The target is bacterial ferritin from Neisseria meningitidis serogroup B.

Target sequence: MQGNQAVVDYMNELLSGELAARDQYFIHSRLYSEWGYTKLFERLNHEMEEETTHAEDFIRRILMLGGTPKMARAELNIGTDVVSCLKADLQTEYEVRDALKKGIKLCEEAQDYVTRDLMVAQLKDTEEDHAHWLEQQLRLIELIGEGNYYQSQL

Starting minibinder sequence: GETLEELQAKLEKLIASFPDLIKKFIKFVFGPDFKPDSKEKFDLMYDAIMSILDNIEKVLKKIKKKI

This is the structural model for those sequences.
Amino acid sequence: MQGNQAVVDYMNELLSGELAARDQYFIHSRLYSEWGYTKLFERLNHEMEEETTHAEDFIRRILMLGGTPKMARAELNIGTDVVSCLKADLQTEYEVRDALKKGIKLCEEAQDYVTRDLMVAQLKDTEEDHAHWLEQQLRLIELIGEGNYYQSQL
Amino acid sequence: GETLEELQAKLEKLIASFPDLIKKFIKFVFGPDFKPDSKEKFDLMYDAIMSILDNIEKVLKKIKKKI
């Protein structure tokens, strides 16, 4: 099947972002593990696996539409402590959210409703699970302080 | 595994943080700003308390096993 070229090209931009998020969460999860925060490690390792699934979905759709999957190197935003890692990841989730919204509009203009549905599903995950959880962590730190938060994440 | 000295240090840190956490929880739940729609904040704080209690239990079980 030959897809809309603008949609295929934009999915490759989204794919690059998903792989960058995956790599960022991989690194942050291993920082948490080294620092002894087992619960943070387990959650971020899970987030890394979910970003891998998101990337797979884009790759499969690009191939279905007759495109070639590509990746551009993206800058990672690597934190140096728990709070900076959480804030960096939240910023990444907001950027992915905004990029997905642009992609959804592009798919509607191209009448590519199957690709639109894929992006809407990932947008729901981004807003209701990934970003929401990160916002909750930062809110919890505000409520109980960093020290108590760290002890809760062993 | 962990040594008894490492487990002692973990337990001391967990216990040292707990009174401040409970004070913050009491101040929030029984304070003037608590509203029916504060359930998310209550749940976050409650889950943090329960997580620290669970961590204390795990450390105590490891100490018991080594002795």
């Amino acid at each position: 099947m030959q897809g809309n070229q603008a949609v295929v090209d934009y999915m490759n931009e989204l794919l690059s972002g998903e792989l960058a998020a995956r790599d960022q969460y991989f690194i942050h999860s291993r920082l948490y593990s080294e620092w002894g925060y087992t619960k943070l490690f387990e959650r971020l390792n899970h987030e890394m696996e979910e970003e891998t699934t998101h990337a797979e979905d884009f790759i499969r759709r690009i191939l279905m539409l007759g495109g070639t999957p590509k990746m551009a190197r993206a800058e990672l935003n690597i934190g140096t402590d728990v709070v900076s890692c959480l804030k960096a990841d939240l910023q990444t989730e907001y950027e992915v959210r905004d990029a997905l919204k642009k992609g959804i509009k592009l798919c509607e203009e191209a009448q590519d409703y199957v690709t639109r549905d894929l992006m809407v599903a990932q947008l729901k995950d981004t807003e209701e699970d990934h970003a929401h959880w990160l916002e909750q962590q930062l809110r919890l730190i505000e409520l109980i302080g960093e020290g108590n938060y760290y002890q809760s994440q062993l | 595994g962990e040594t008894l000295e490492e487990l002692q240090a973990k337990l001391e840190k967990l216990i040292a943080s707990f009174p401040d956490l409970i004070k913050k929880f009491i101040k929030f739940v029984f304070g003037p700003d608590f509203k029916p729609d504060s359930k998310e904040k209550f749940d976050l704080m409650y889950d943090a308390i329960m997580s620290i209690l669970d961590n204390i239990e795990k450390v105590l079980k490891k100490i018991k096993k080594k002795i």

All structures and binding effects here are computed, not measured.

Step 1. What is the expected affinity change when the starting binder takes S17N, M50I and S51A?

Result: None to speak of, so the starting design remains the incumbent, the best so far. On the binder's second helix, A51 gives up serine's hydrogen bonds to target K39 and the S152 backbone but still rests against S152. On the first helix, N17 gains a backbone hydrogen bond to target N148, while binder D20 loses its bond to that residue. Binder position 50 makes no lasting contact.

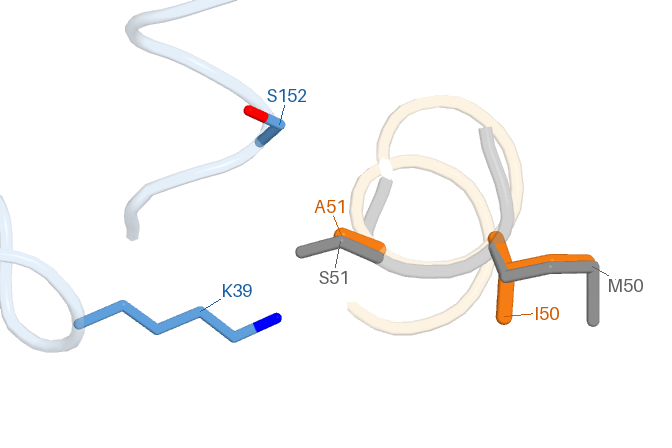
S51A and M50I with target K39 and S152, showing old side chains in gray, new ones in orange and target residues in blue. Each close-up shows one of several predicted models, with close polar atoms joined by dashes; the text follows the consensus of the predictions, so the two can differ.

Step 2. Briefly: what do E40S, M45N and I52Q do to predicted binding?

Result: They impair it severely. In the incumbent's second helix, E40 bonds with target Q136 and R139, M45 covers target L143 and I144, and I52 lies against target Q151 and S152. The variant cannot be placed reliably, perhaps because two hydrophobic interface residues turn polar together.

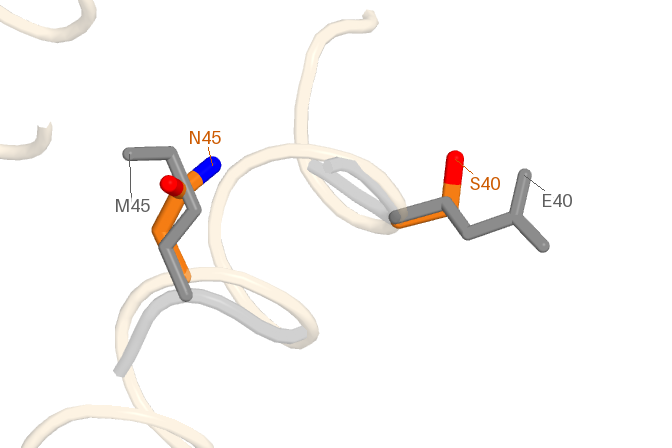
E40S and M45N, with the old binder laid onto the new pose and no target residue near enough to draw.

Step 3. Should the S17N, M45Q, S51A variant be considered a predicted downgrade from the incumbent?

Result: Yes, a large one, with no dependable binding geometry. S17N and S51A are tolerated in step 1, so suspicion falls on M45Q, whose amide probably suits the hydrophobic target residues L143 and I144 poorly.

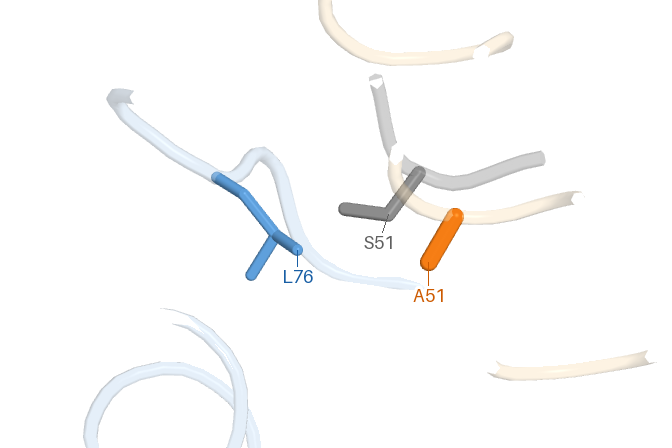
S51A with target L76, the old binder laid onto the new pose.

Step 4. Is the modelled effect of G31S and K41E on affinity positive, negative or null?

Result: Slightly positive, and both changes enter the incumbent. Binder K41 holds a positive charge against target R139; glutamate forms a salt bridge there instead and still touches target L143. Binder E40 trades its own bridge to R139 for a hydrogen bond to target H132. Position 31, in the binder's loop, has no stable contact, making charge pairing the likelier explanation.

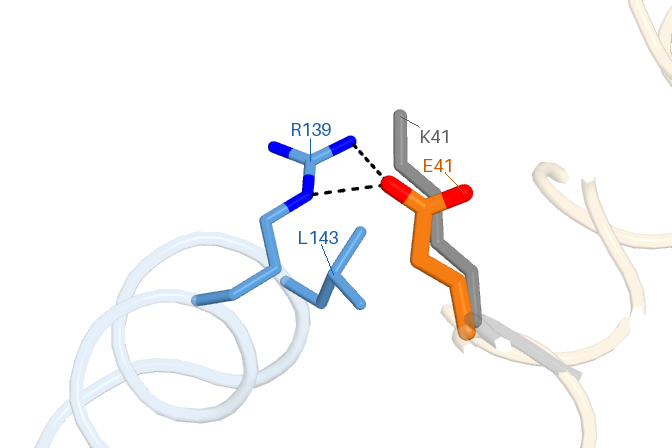
K41E with target R139 and L143.

Step 5. If the binder carries K24Y and E40A, is its binding predicted to get stronger?

Result: No, it is predicted to weaken. Binder K24 lies along target I144 and hydrogen-bonds to its backbone, whereas tyrosine only grazes target L143. Alanine cannot replace E40's hydrogen bonds to target H132 and Q136. Either loss could matter.

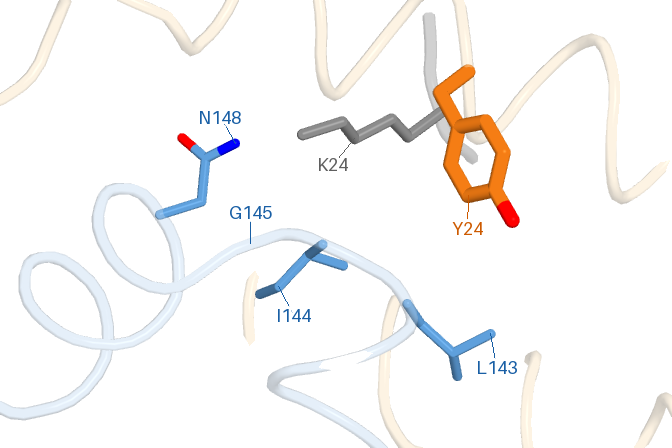
K24Y with target L143, I144, G145 and N148.

Step 6. True or false: the S31D, M45F, S51A variant is expected to outperform the incumbent in binding.

Result: False, it is expected to underperform. F45 meets the same target pair as methionine, L143 and I144, and loop position 31 stays unengaged. A51 again sheds its hydrogen bonds, and binder D20, K24 and E41 each lose a contact. The rigid ring may fit less comfortably than a flexible chain.

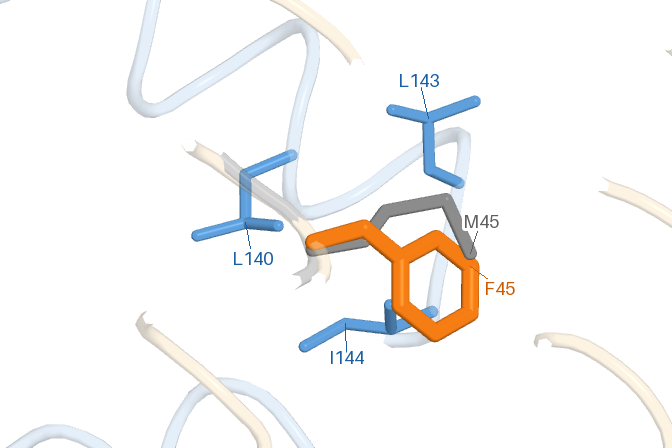
M45F with target L140, L143 and I144.

Step 7. What is the expected affinity change for the K10E, E12K, E41L variant?

Result: A large decrease. L41 still sits against target R139 and L143 but cannot form the salt bridge. On the first helix, position 10 loses a faint touch on target L154, and position 12 has no regular partner. The lost bridge may contribute, though it hardly explains so large a drop.

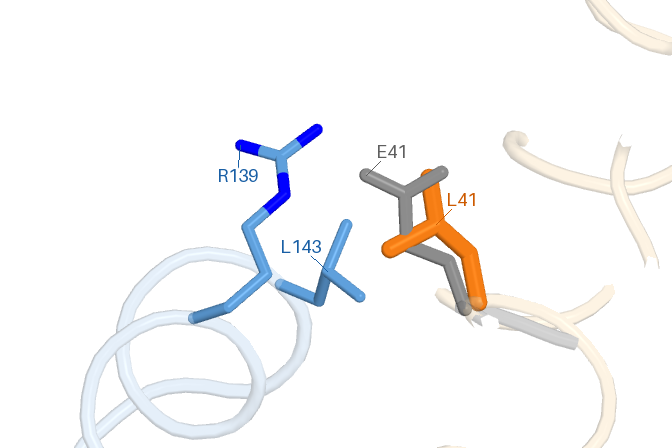
E41L with target R139 and L143.

Step 8. In short, how do L21V and D33E affect computed binding?

Result: They improve it, and both are carried forward. The smaller V21 keeps leucine's contacts with target I144 and N148, and binder S17 now settles against target Q151. Loop position 33 makes no persistent contact. Valine may let the first helix seat more closely, but it is not tested alone.

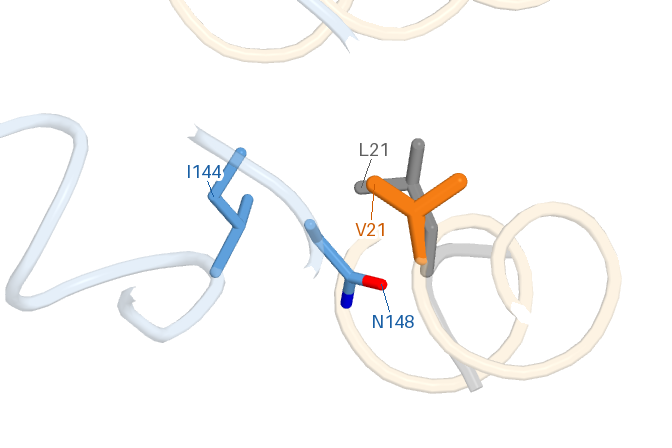
L21V with target I144 and N148.

Step 9. Do the predictions make the L14H, E41Y variant a downgrade from the incumbent?

Result: Yes, a steep one. H14 retains leucine's contacts with target Q151 and L154 and adds a hydrogen bond to Q151. Y41 replaces the salt bridge to target R139 with a hydrogen bond, and binder A48 loses touch with target L140. The added bonds may not repay the cost of partly burying histidine and removing a charge pair.

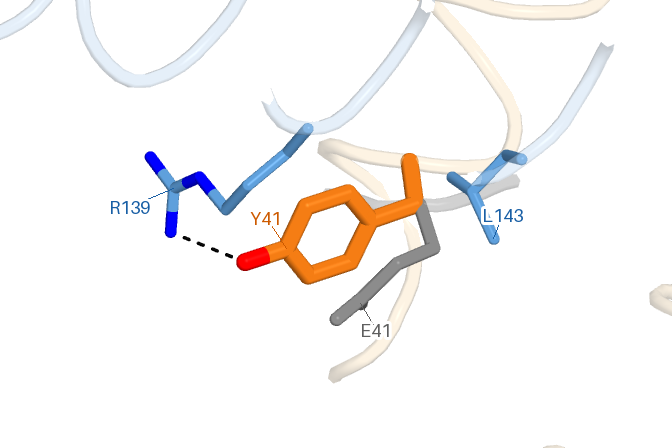
E41Y with target R139 and L143.

Step 10. Is the predicted effect of K13N and A48H on affinity positive, negative or null?

Result: Strongly negative, and the binder's placement becomes uncertain. Binder K13 only brushes target Q151, whereas A48, on the second helix, sits directly against target L140. A larger, polar histidine at that hydrophobic spot is the more plausible cause.

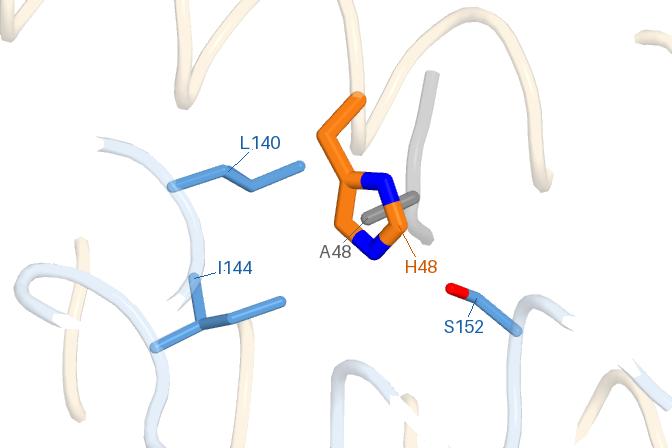
A48H with target L140, I144 and S152.

Step 11. If the binder carries K13R, P19L and L53G, does its modelled binding get stronger?

Result: Yes, and this variant becomes the incumbent. R13, like lysine, only skims target Q151, and binder positions 19 and 53 make no sustained contact. Binder S17 gains packing against target N148, but the contacts explain little. Removing a proline may regularize the first helix, although glycine usually destabilizes helices.

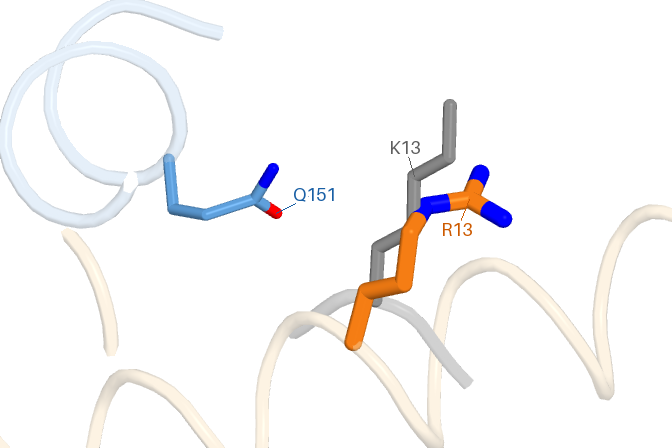
K13R with target Q151.

Step 12. True or false: the K24L, M45E, A48L variant is predicted to bind better than the incumbent.

Result: False, it falls far behind. L24 cannot hydrogen-bond to the backbone of target I144, and charged E45 only skirts target L140 and L143, giving up methionine's packing. L48 reaches beyond target L140 to I144, Y149 and S152, but its wider reach does not rescue the combination.

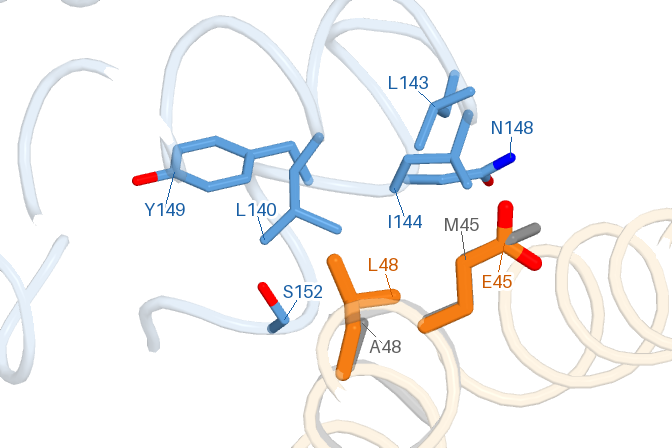
A48L and M45E with target L140, L143, I144, N148, Y149 and S152.

Step 13. What affinity change is expected from V21L and S51A?

Result: Essentially none, and the incumbent stands. L21 touches target I144 but not N148, and A51 keeps its contact with target S152 without serine's hydrogen bonds. As in step 1, those bonds look dispensable. The tie also cautions against crediting valine alone for step 8.

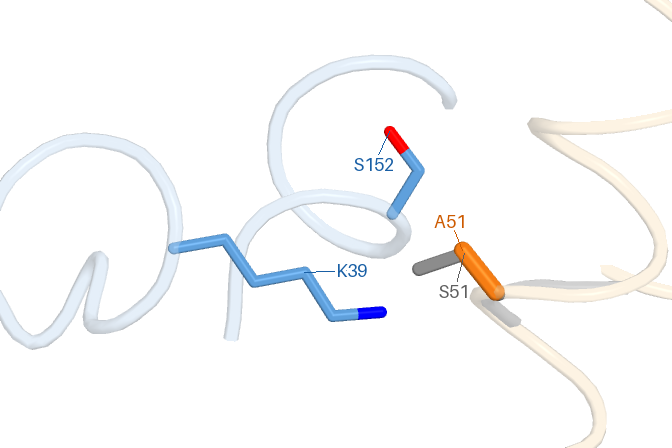
S51A with target K39 and S152.

Step 14. Briefly: what do R13K and N55W mean for predicted binding?

Result: They impair it. On the second helix, N55 hydrogen-bonds to the backbone of target Q151; tryptophan bonds to that of target L154 instead, and binder L14 loses contact with Q151. Position 13 stays marginal, so the bulky ring may be disturbing this end of the interface.

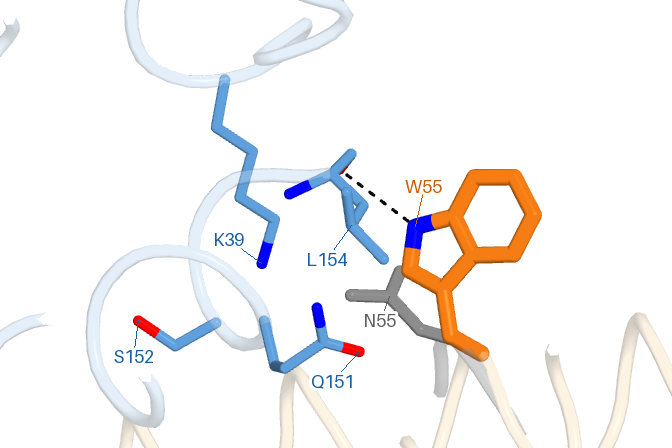
N55W with target K39, Q151, S152 and L154.

Step 15. Should the L14H, S17N, I52Y variant count as a computed downgrade?

Result: Yes, a major one, with no trustworthy bound arrangement. In the incumbent, L14, S17 and I52 all gather around target Q151, and S17 also hydrogen-bonds to target N148. Histidine and tyrosine may disrupt that cluster, but the individual effects cannot be separated.

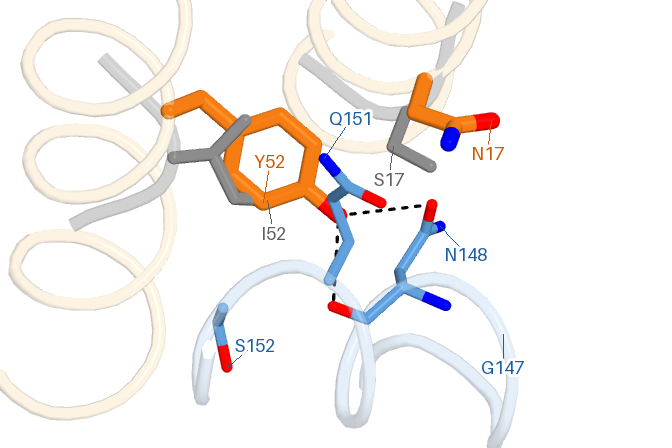
I52Y and S17N with target G147, N148, Q151 and S152.

Step 16. Is the expected effect of E40L, E41L and A48W on affinity positive, negative or null?

Result: Negative. The leucines touch target Q136 and L143 but forfeit the glutamates' bonds to target H132, Q136 and R139. W48 spreads over target L140, I144, N148 and S152 and bonds to the N148 backbone, while binder K24 loses its hold on I144. The polar losses may outweigh the extra packing.

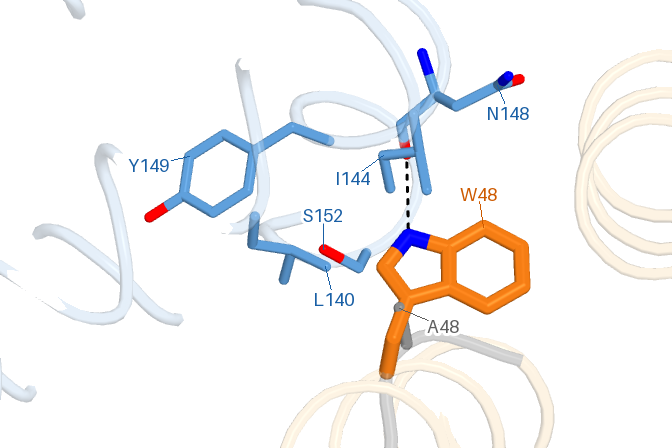
A48W with target L140, I144, N148, Y149 and S152.

Step 17. With V21L and E41K, is the binder predicted to hold the target more strongly?

Result: No, it is predicted to bind more weakly. L21 again loses contact with target N148, and K41 gives up the salt bridge to target R139, which binder E40 takes over. Binder K24, L44 and M45 each lose some packing, suggesting a looser central interface.

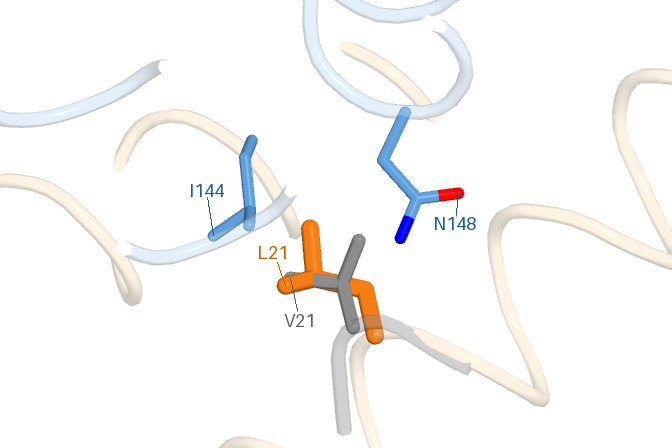
V21L with target I144 and N148.

Step 18. True or false: the R13K, E41K, V59A variant outperforms the incumbent in modelled binding.

Result: False, the two roughly tie, and the incumbent stays. K41 loses the bridge to target R139, but binder E40 forms one and also leans against the arginine, which may compensate. Binder position 13 remains peripheral, and 59 has no lasting contact. Glutamate at 41 thus appears replaceable in some settings.

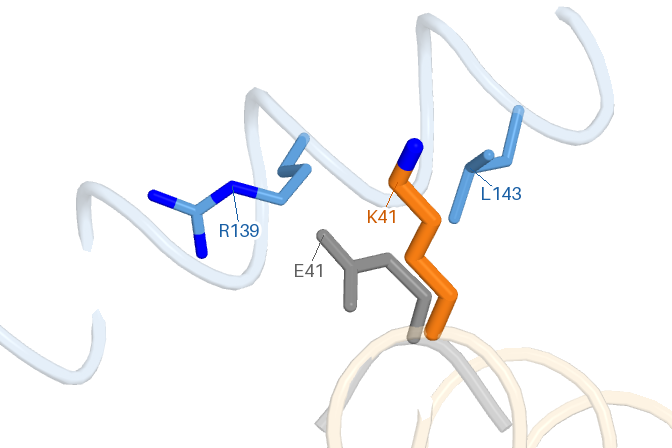
E41K with target R139 and L143.

The best design overall comes from step 11. It carries K13R, P19L, L21V, G31S, D33E, K41E and L53G, and is predicted to bind far better than the start, with a confidently modelled interface.

Final sequence: GETLEELQAKLERLIASFLDVIKKFIKFVFSPEFKPDSKEEFDLMYDAIMSIGDNIEKVLKKIKKKI

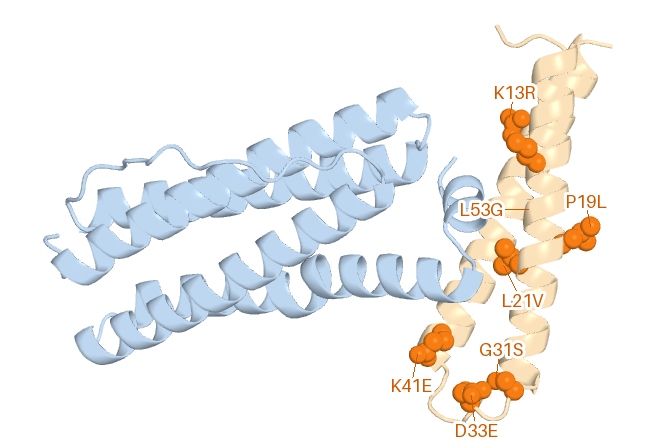
The final complex, with the target pale blue, the binder pale orange and side chains that differ from the start as orange spheres.

The predictions favor a hydrophobic center of modest bulk over target L140, L143 and I144: flexible methionine at binder position 45, alanine at 48, and valine or perhaps leucine at 21. On either side, binder L44 lies against target Q136 and R139, while aliphatic L14 and I52 flank target Q151.

Around that center they favor polar partners. These are binder glutamates at 40 and preferably 41 for target H132, Q136 and R139, binder S17 and D20 for target N148, and binder K24 and N55 for the backbones of target I144 and Q151. Binder position 51 can accept serine or alanine.

They disfavor polar or aromatic replacements at binder positions 45 and 52, larger residues at 48, histidine at 14, tryptophan at 55, leucine or tyrosine at 24 and 41, and loss of the acid at 40. Each of these appears only alongside other changes, so they are patterns to be wary of rather than isolated causes.